Engineer: The target is the YcgL domain-containing protein Ssed_2518.

Target sequence: MICAVYKSRRKVDSYLFVEKRNVFERVPDALMKMFGEPDLVMMLPLMKRDHLGFADINKVKSELAEKGYYLQLPPPKVNLLEQHKLEIGYSRD

Starting minibinder: NELSDEVFERILEEAERYADENGLDLIMIEVRKEDGYAVFTVYYSEPGDEDRPVRIIEVRVRLN

Predicted structure:
């Protein structure tokens, strides 16, 4: 099975995974309206892969099986240094 | 939109056939639009090394 990945034109760096190209029937209408017109950017043979560089593959697989879609939003806009500072309670102005 | 279902199915079928014929694993197919074309970038790896592409093939299909 090859899953399809769509990029949002309205939500920056946001991606919608579905079980098959053009299969959006299991995606809530409200989500599709927020996401806007989906642009196909990738097709993945997901079931044969053990990891993805840009998403948690196990979460993607489980969400697709359970809900028929997976919405990937951008992580917080932090680099590793910024994330480290937050983890140790570093205060910044 | 663009591309018909037939074009996508042909690209997928050809990508899988190429992988089988060359003993490679299909990693992913990226899709973008460029000046009236849909551009498919197909990534292949050695079996079991899905993070290291060793073959990359670009296919361009005119949009109508």
């Amino acid at each position: 099975m090859i899953c399809a990945v769509y990029k949002s034109r309205r939500k920056v760096d946001s991606y919608l995974f579905v079980e098959k190209r053009n299969v959006f029937e299991r995606v809530p209408d409200a989500l599709m309206k927020m996401f806007g017109e989906p642009d196909l950017v990738m097709m993945l043979p997901l079931m044969k892969r053990d990891h993805l560089g840009f998403a948690d593959i196990n979460k993607v697989k489980s969400e697709l099986a359970e809900k028929g879609y997976y919405l990937q939003l951008p992580p917080p806009k932090v680099n590793l240094l910024e994330q480290h500072k937050l983890e140790i309670g570093y205060s910044r102005d | 939109n663009e591309l018909s279902d037939e074009v996508f199915e042909r690209i997928l079928e050809e990508a899988e056939r190429y992988a089988d014929e060359n003993g490679l694993d299909l990693i992913m197919i990226e899709v973008r639009k460029e000046d009236g074309y849909a551009v498919f970038t197909v990534y292949y790896s050695e079996p079991g090394d899905e993070d290291r592409p060793v073959r990359i093939i670009e296919v361009r299909v005119r949009l109508n």

Analyst: All structures and effects on binding here are computed predictions of the interface, not measurements.

Engineer: With the start as the reference, what does I27->D + I29->T + P53->V do?

Analyst: On the binder's first strand, I27 makes a backbone hydrogen bond to target R49, while I29 pairs backbones with target M43 and packs against it. Loop residue P53 has no steady contact. The variant scores below the reference and has no reliable pose. Making the strand more polar may be responsible, but no replacement is isolated.

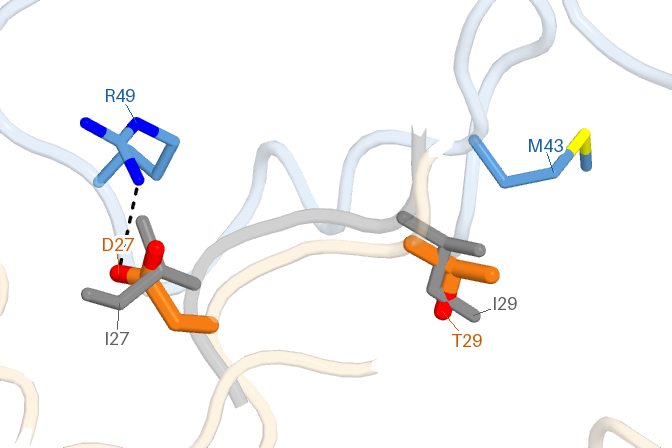
I27->D + I29->T near target M43 and R49, with old side chains gray, new ones orange and target residues blue. Each close-up shows one of several predicted models, with close polar atoms joined by dashes; the text counts only contacts that most of the models share.

Engineer: What about L12->Y + I29->R? L12, on the first helix, touches target I2 and shares M43 with I29.

Analyst: It comes out far behind, and the binder cannot be placed with confidence. A bulky ring and a charge probably suit this hydrophobic patch poorly.

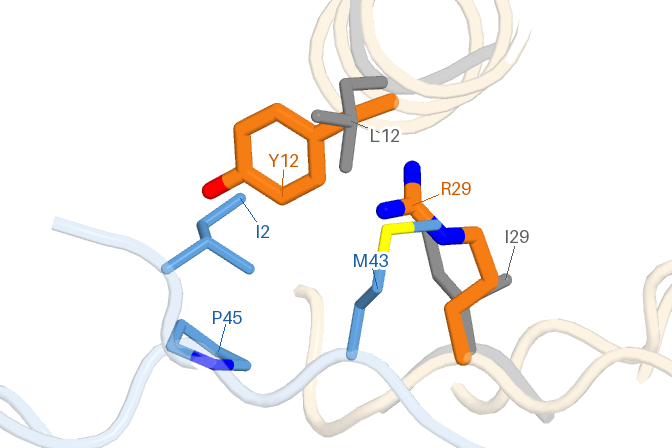
L12->Y + I29->R laid onto the reference pose, with target I2, M43 and P45.

Engineer: And F8->L + I27->P?

Analyst: Helix residue F8 rests against target R21, L40 and M43, and I27 bonds to target R49. The pair is expected to hurt, with no convincing pose. Leucine covers less surface, and proline lacks the backbone NH that strands use for hydrogen bonding, so either could contribute.

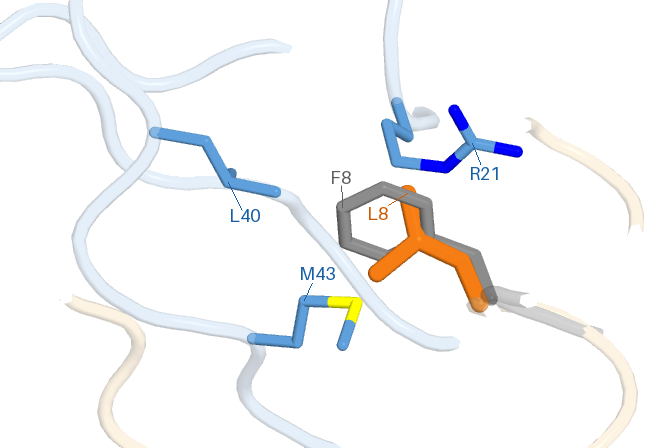
F8->L laid onto the reference pose, with target R21, L40 and M43.

Engineer: How does E16->R + I27->L + E50->M fare?

Analyst: Helix residue E16 grazes target I2. I27 bonds to target R49, while binder loop residue E50 packs on R49 and bonds to the backbone of target D50, near its like charge. The variant scores about level. Positions 16 and 27 keep their contacts, and methionine lies against target R49 and H51. Removing the repulsion seems insufficient in this combination.

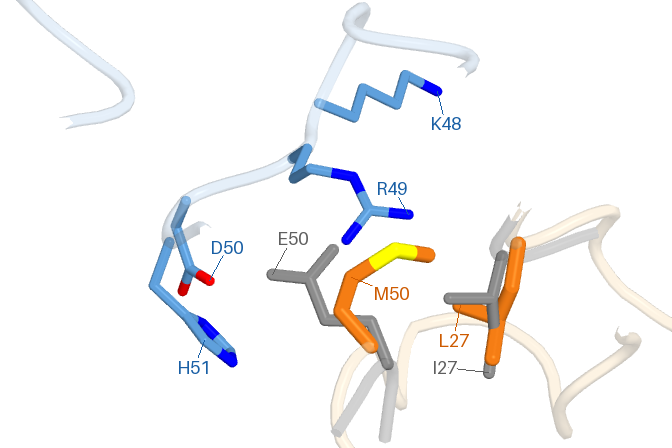
E50->M + I27->L beside target K48, R49, D50 and H51.

Engineer: What of I27->L + E30->L + E50->W? Strand residue E30 only brushes target V41 and M42.

Analyst: This comes out ahead and becomes the reference. L27 keeps the backbone bond, L30 packs against target M42, and W50 lies on target K48 and R49. Leucine plausibly suits methionine better than a carboxylate does, and tryptophan can cover the long stems of basic side chains, though their shares cannot be separated.

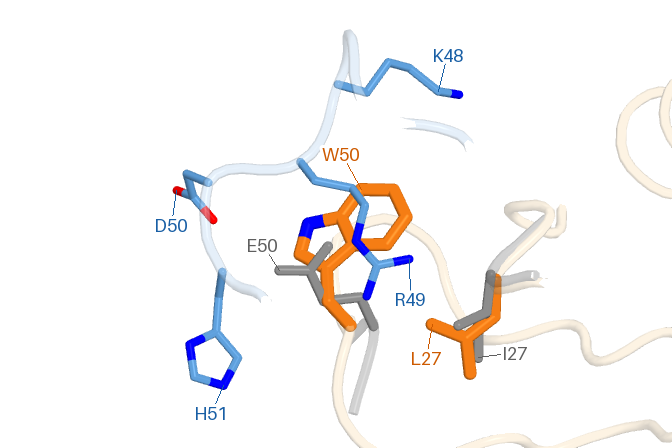
E50->W + I27->L, with the old binder laid onto the new pose beside target K48 through H51.

Engineer: From there, what does D5->A + D25->I + M28->L do?

Analyst: Helix residue D5 and strand residue D25 form salt bridges with target R21 and K48 respectively, and M28 touches target M42. The variant scores far below the reference. L28 still reaches M42, but both bridges vanish and the pose shifts, suggesting that the charge pairs help position the binder.

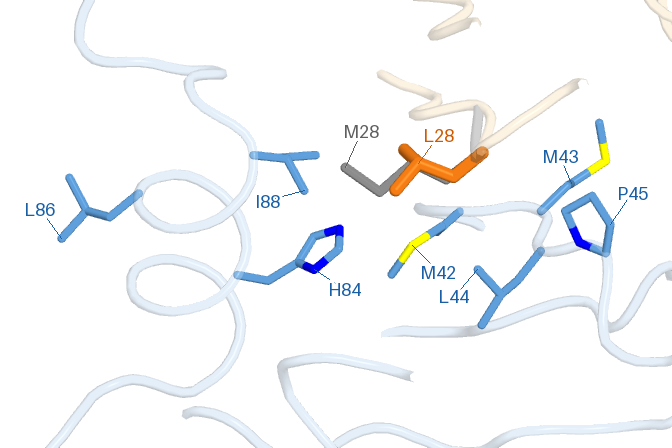
M28->L with target residues including M42, M43, L44 and P45.

Engineer: And L27->V + L30->P, at the contacts with target R49 and M42?

Analyst: The prediction hardly moves, so the reference stays. V27 keeps the backbone bond, P30 only skims target V41 and M42, and binder V31 stops packing on V41. New packing of E16 on target I2 and W50 on target D50 may compensate.

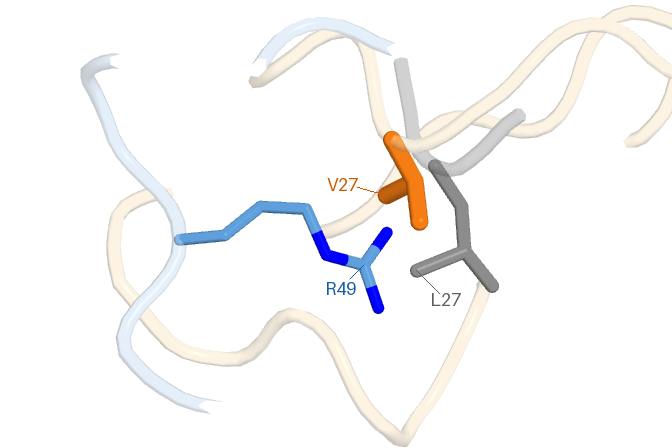
L27->V next to target R49.

Engineer: What happens with V31->F + W50->Q?

Analyst: Strand residue V31 packs on target L40 and V41 and pairs backbones with V41, while W50 covers target K48 and R49. The result is roughly a tie. F31 retains L40 and the pairing. Q50 touches R49 and bonds to the backbones of target K48 and D50, perhaps making up for the missing ring.

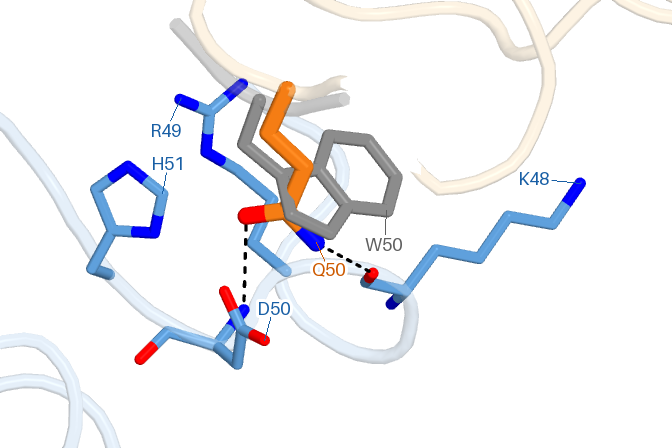
W50->Q with target K48, R49, D50 and H51.

Engineer: How about L3->I + L26->H + L30->E?

Analyst: Loop residue L3 grazes target R21, while strand residues L26 and L30 sit against target P45 and M42. This is expected to hurt greatly. I3 and H26 keep their contacts, but E30 hardly reaches M42, and binder V31 loses its packing on target V41. Polar side chains facing nonpolar ones are a likely cause.

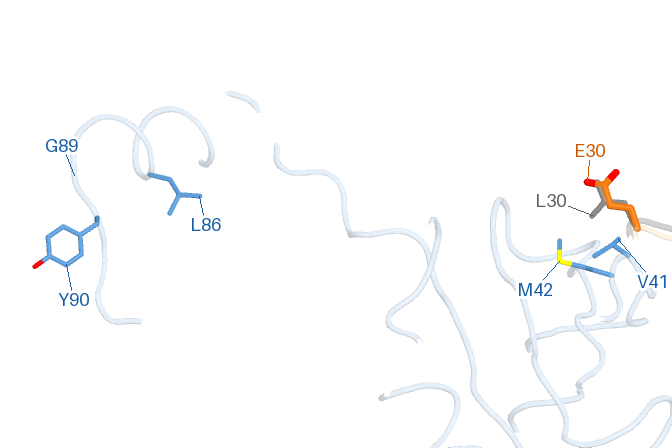
L30->E with target residues including V41 and M42.

Engineer: And E2->I + V31->W? Loop residue E2 has no steady partner, and V31 meets target L40 and V41.

Analyst: It falls far behind. Binder position 2 stays uninvolved. W31 touches both target residues and bonds to the L40 backbone, but the V41 pairing disappears, as does M28's packing on target M42. Tryptophan may be too large to keep the strands aligned.

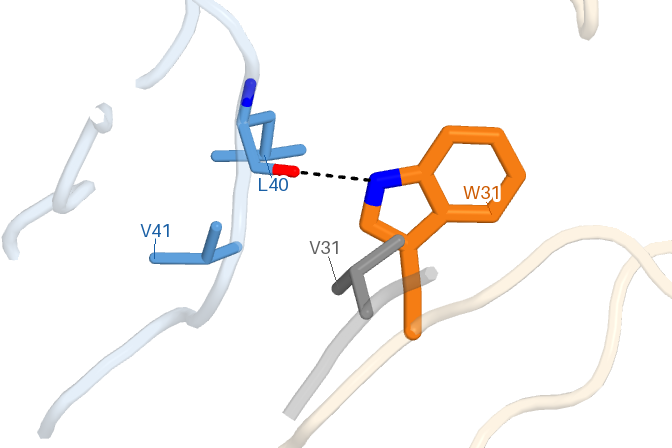
V31->W beside target L40 and V41.

Engineer: What about I29->M + W50->Y, where I29 meets target M43 and W50 meets target K48 and R49?

Analyst: It scores about the same. Both replacements preserve those contacts, probably because their chemistry is similar. Binder D5 gains a hydrogen bond to target N22, and E9 a salt bridge with target R21, without evident benefit.

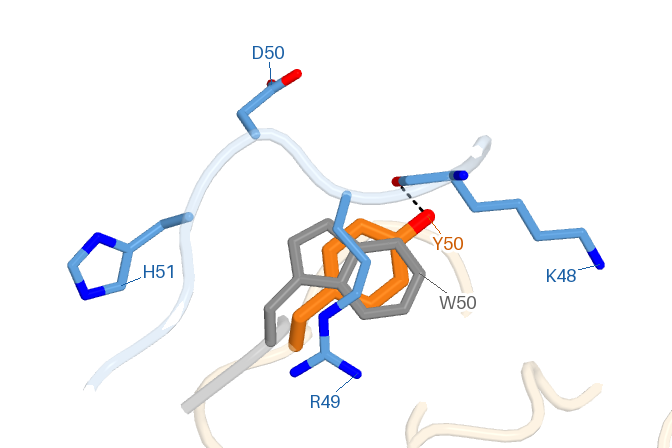
W50->Y near target K48, R49, D50 and H51.

Engineer: And E2->P + L27->A, changing the free loop position and the residue bonded to target R49?

Analyst: Little change is expected. P2 finds no steady partner, A27 keeps the bond, and W50 adds packing on target D50. A backbone bond apparently needs no large side chain here.

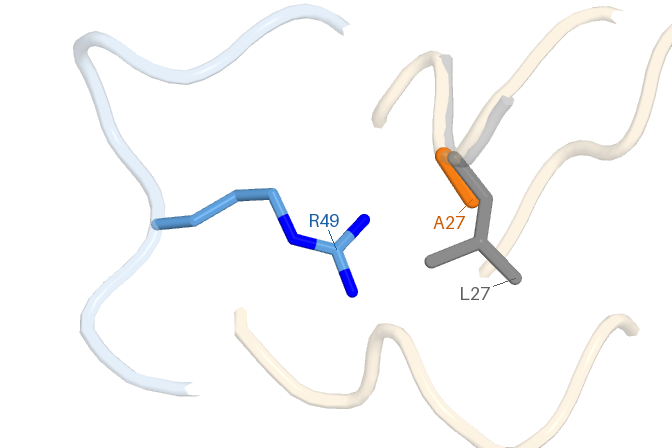
L27->A next to target R49.

Engineer: How does L27->V + V31->I + W50->E compare? The old residues meet target R49, the L40 and V41 pair, and the K48 loop.

Analyst: It comes out about even. V27 holds its bond, I31 adds target M42 to its contacts, and E50 touches target R49 and bonds to the D50 backbone. Extra strand packing might offset the lost contact with K48.

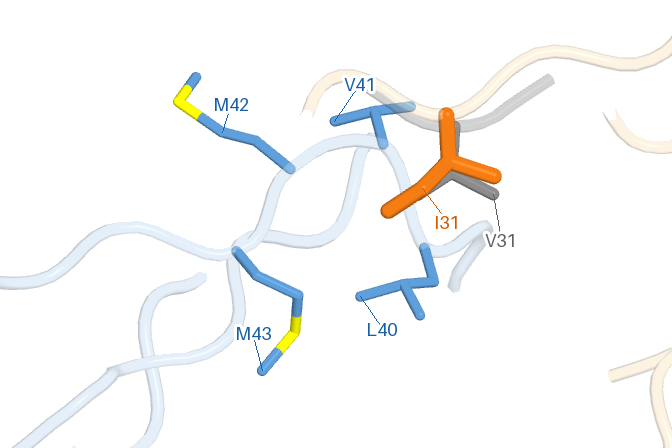
V31->I with target L40, V41, M42 and M43.

Engineer: What does M28->F + V31->Y do? M28 rests on target M42, and V31 on target L40 and V41.

Analyst: It scores above the reference and takes its place. F28 packs on M42, while Y31 keeps L40 and the V41 backbone pairing. Elsewhere, E9 bridges to target R21, E16 packs on target I2, and W50 hydrogen-bonds to target D50. The rings may together seat the binder more favorably.

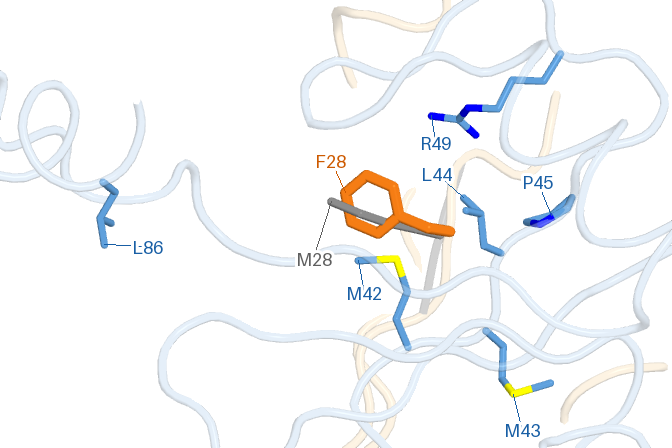
M28->F with target residues including M42, L44 and R49.

Engineer: And D5->E + D51->E + V61->L?

Analyst: D5 bridges to target R21, binder loop residue D51 hydrogen-bonds to target H51, and V61, on the third strand, has no steady contact. The variant comes out behind. Both glutamates keep their partners, and packing grows at target H51, L44 and M43. Binder L12 replaces E16 against target I2, and E9 loses its bridge. These mixed changes don't clearly explain the drop.

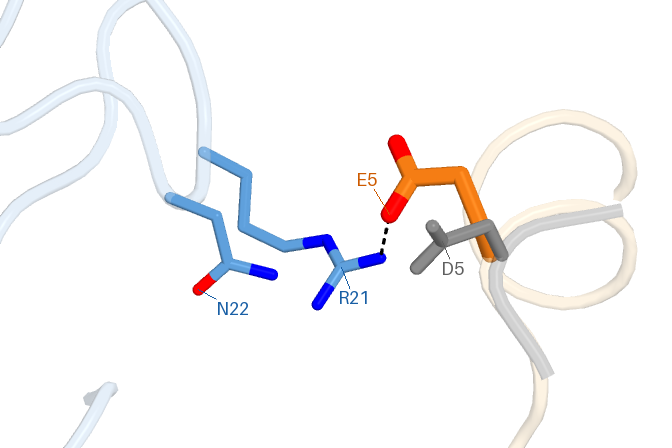
D5->E beside target R21 and N22.

Engineer: What of Y31->I + W50->E? Y31 meets target L40 and V41, and W50 meets target K48, R49 and D50.

Analyst: That scores far below the reference. I31 keeps the pairing and packs on target L40 through M42. E50 contacts target R49 through H51, but leaves K48 and sits near D50's negative charge. Repulsion may contribute, yet both replacements are tolerated alongside V27 and M28, so the cost seems to depend on context.

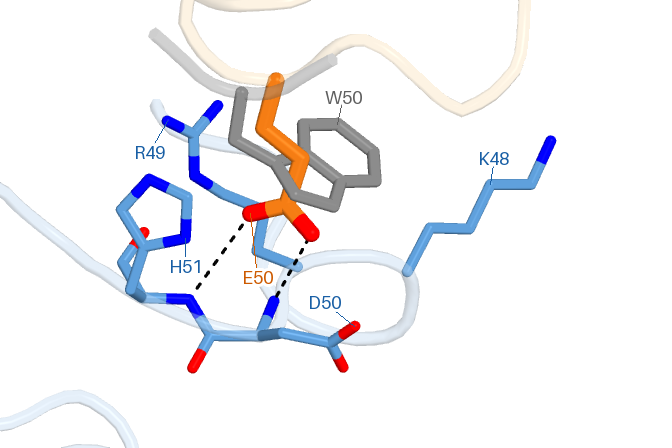
W50->E with target K48, R49, D50 and H51.

Engineer: And F8->V + L26->Y? F8 touches target R21, L40 and M43, and L26 touches target P45.

Analyst: The pair is expected to hurt. Y26 keeps P45, but V8 no longer reaches L40. Binder E9 and E16 lose their contacts, although L12 gains target I2, and I29 and F40 gain target M43. Valine may be too small for the ring's space, but its effect isn't isolated.

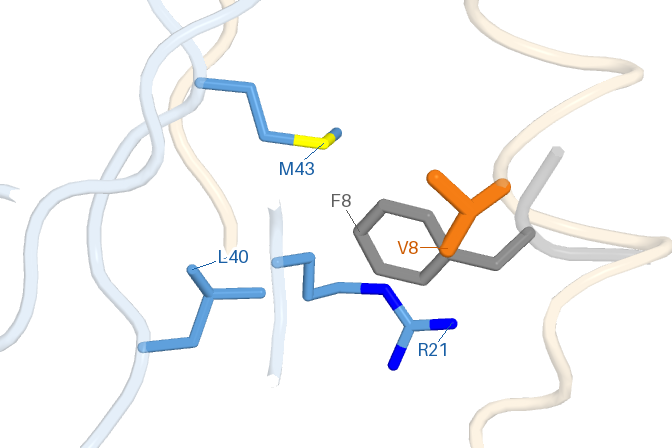
F8->V near target R21, L40 and M43.

Engineer: Which design is best overall?

Analyst: The one carrying I27->L + M28->F + E30->L + V31->Y + E50->W. It scores far above the start, with a confidently predicted interface.

Its sequence: NELSDEVFERILEEAERYADENGLDLLFILYRKEDGYAVFTVYYSEPGDWDRPVRIIEVRVRLN

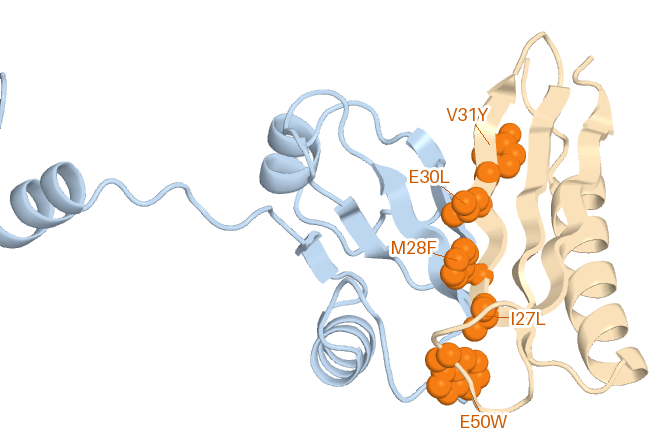
The final complex, with the target pale blue, the binder pale orange and side chains that differ from the start as orange spheres.

Engineer: What does this target want from a binder?

Analyst: The predictions favor a strand whose positions 29 and 31 pair backbones with target M43 and V41, with nonpolar side chains at 26, 28 and 30 against target P45 and M42. F28 with Y31 is the favored combination, while position 27 accepts several aliphatic sizes. On the helix, they favor F8 and L12 over target M43, with F8 also reaching L40. Around that core, acidic D5, E9 and D25 meet target R21 and K48, and W50 covers target K48 and R49, though other residues at 50 sometimes score similarly.

Because the replacements come in groups, the warnings are tentative: avoid polar or charged residues facing the hydrophobic patch, shrinking F8, proline at 27, tryptophan at 31, and removing the acids at 5 and 25.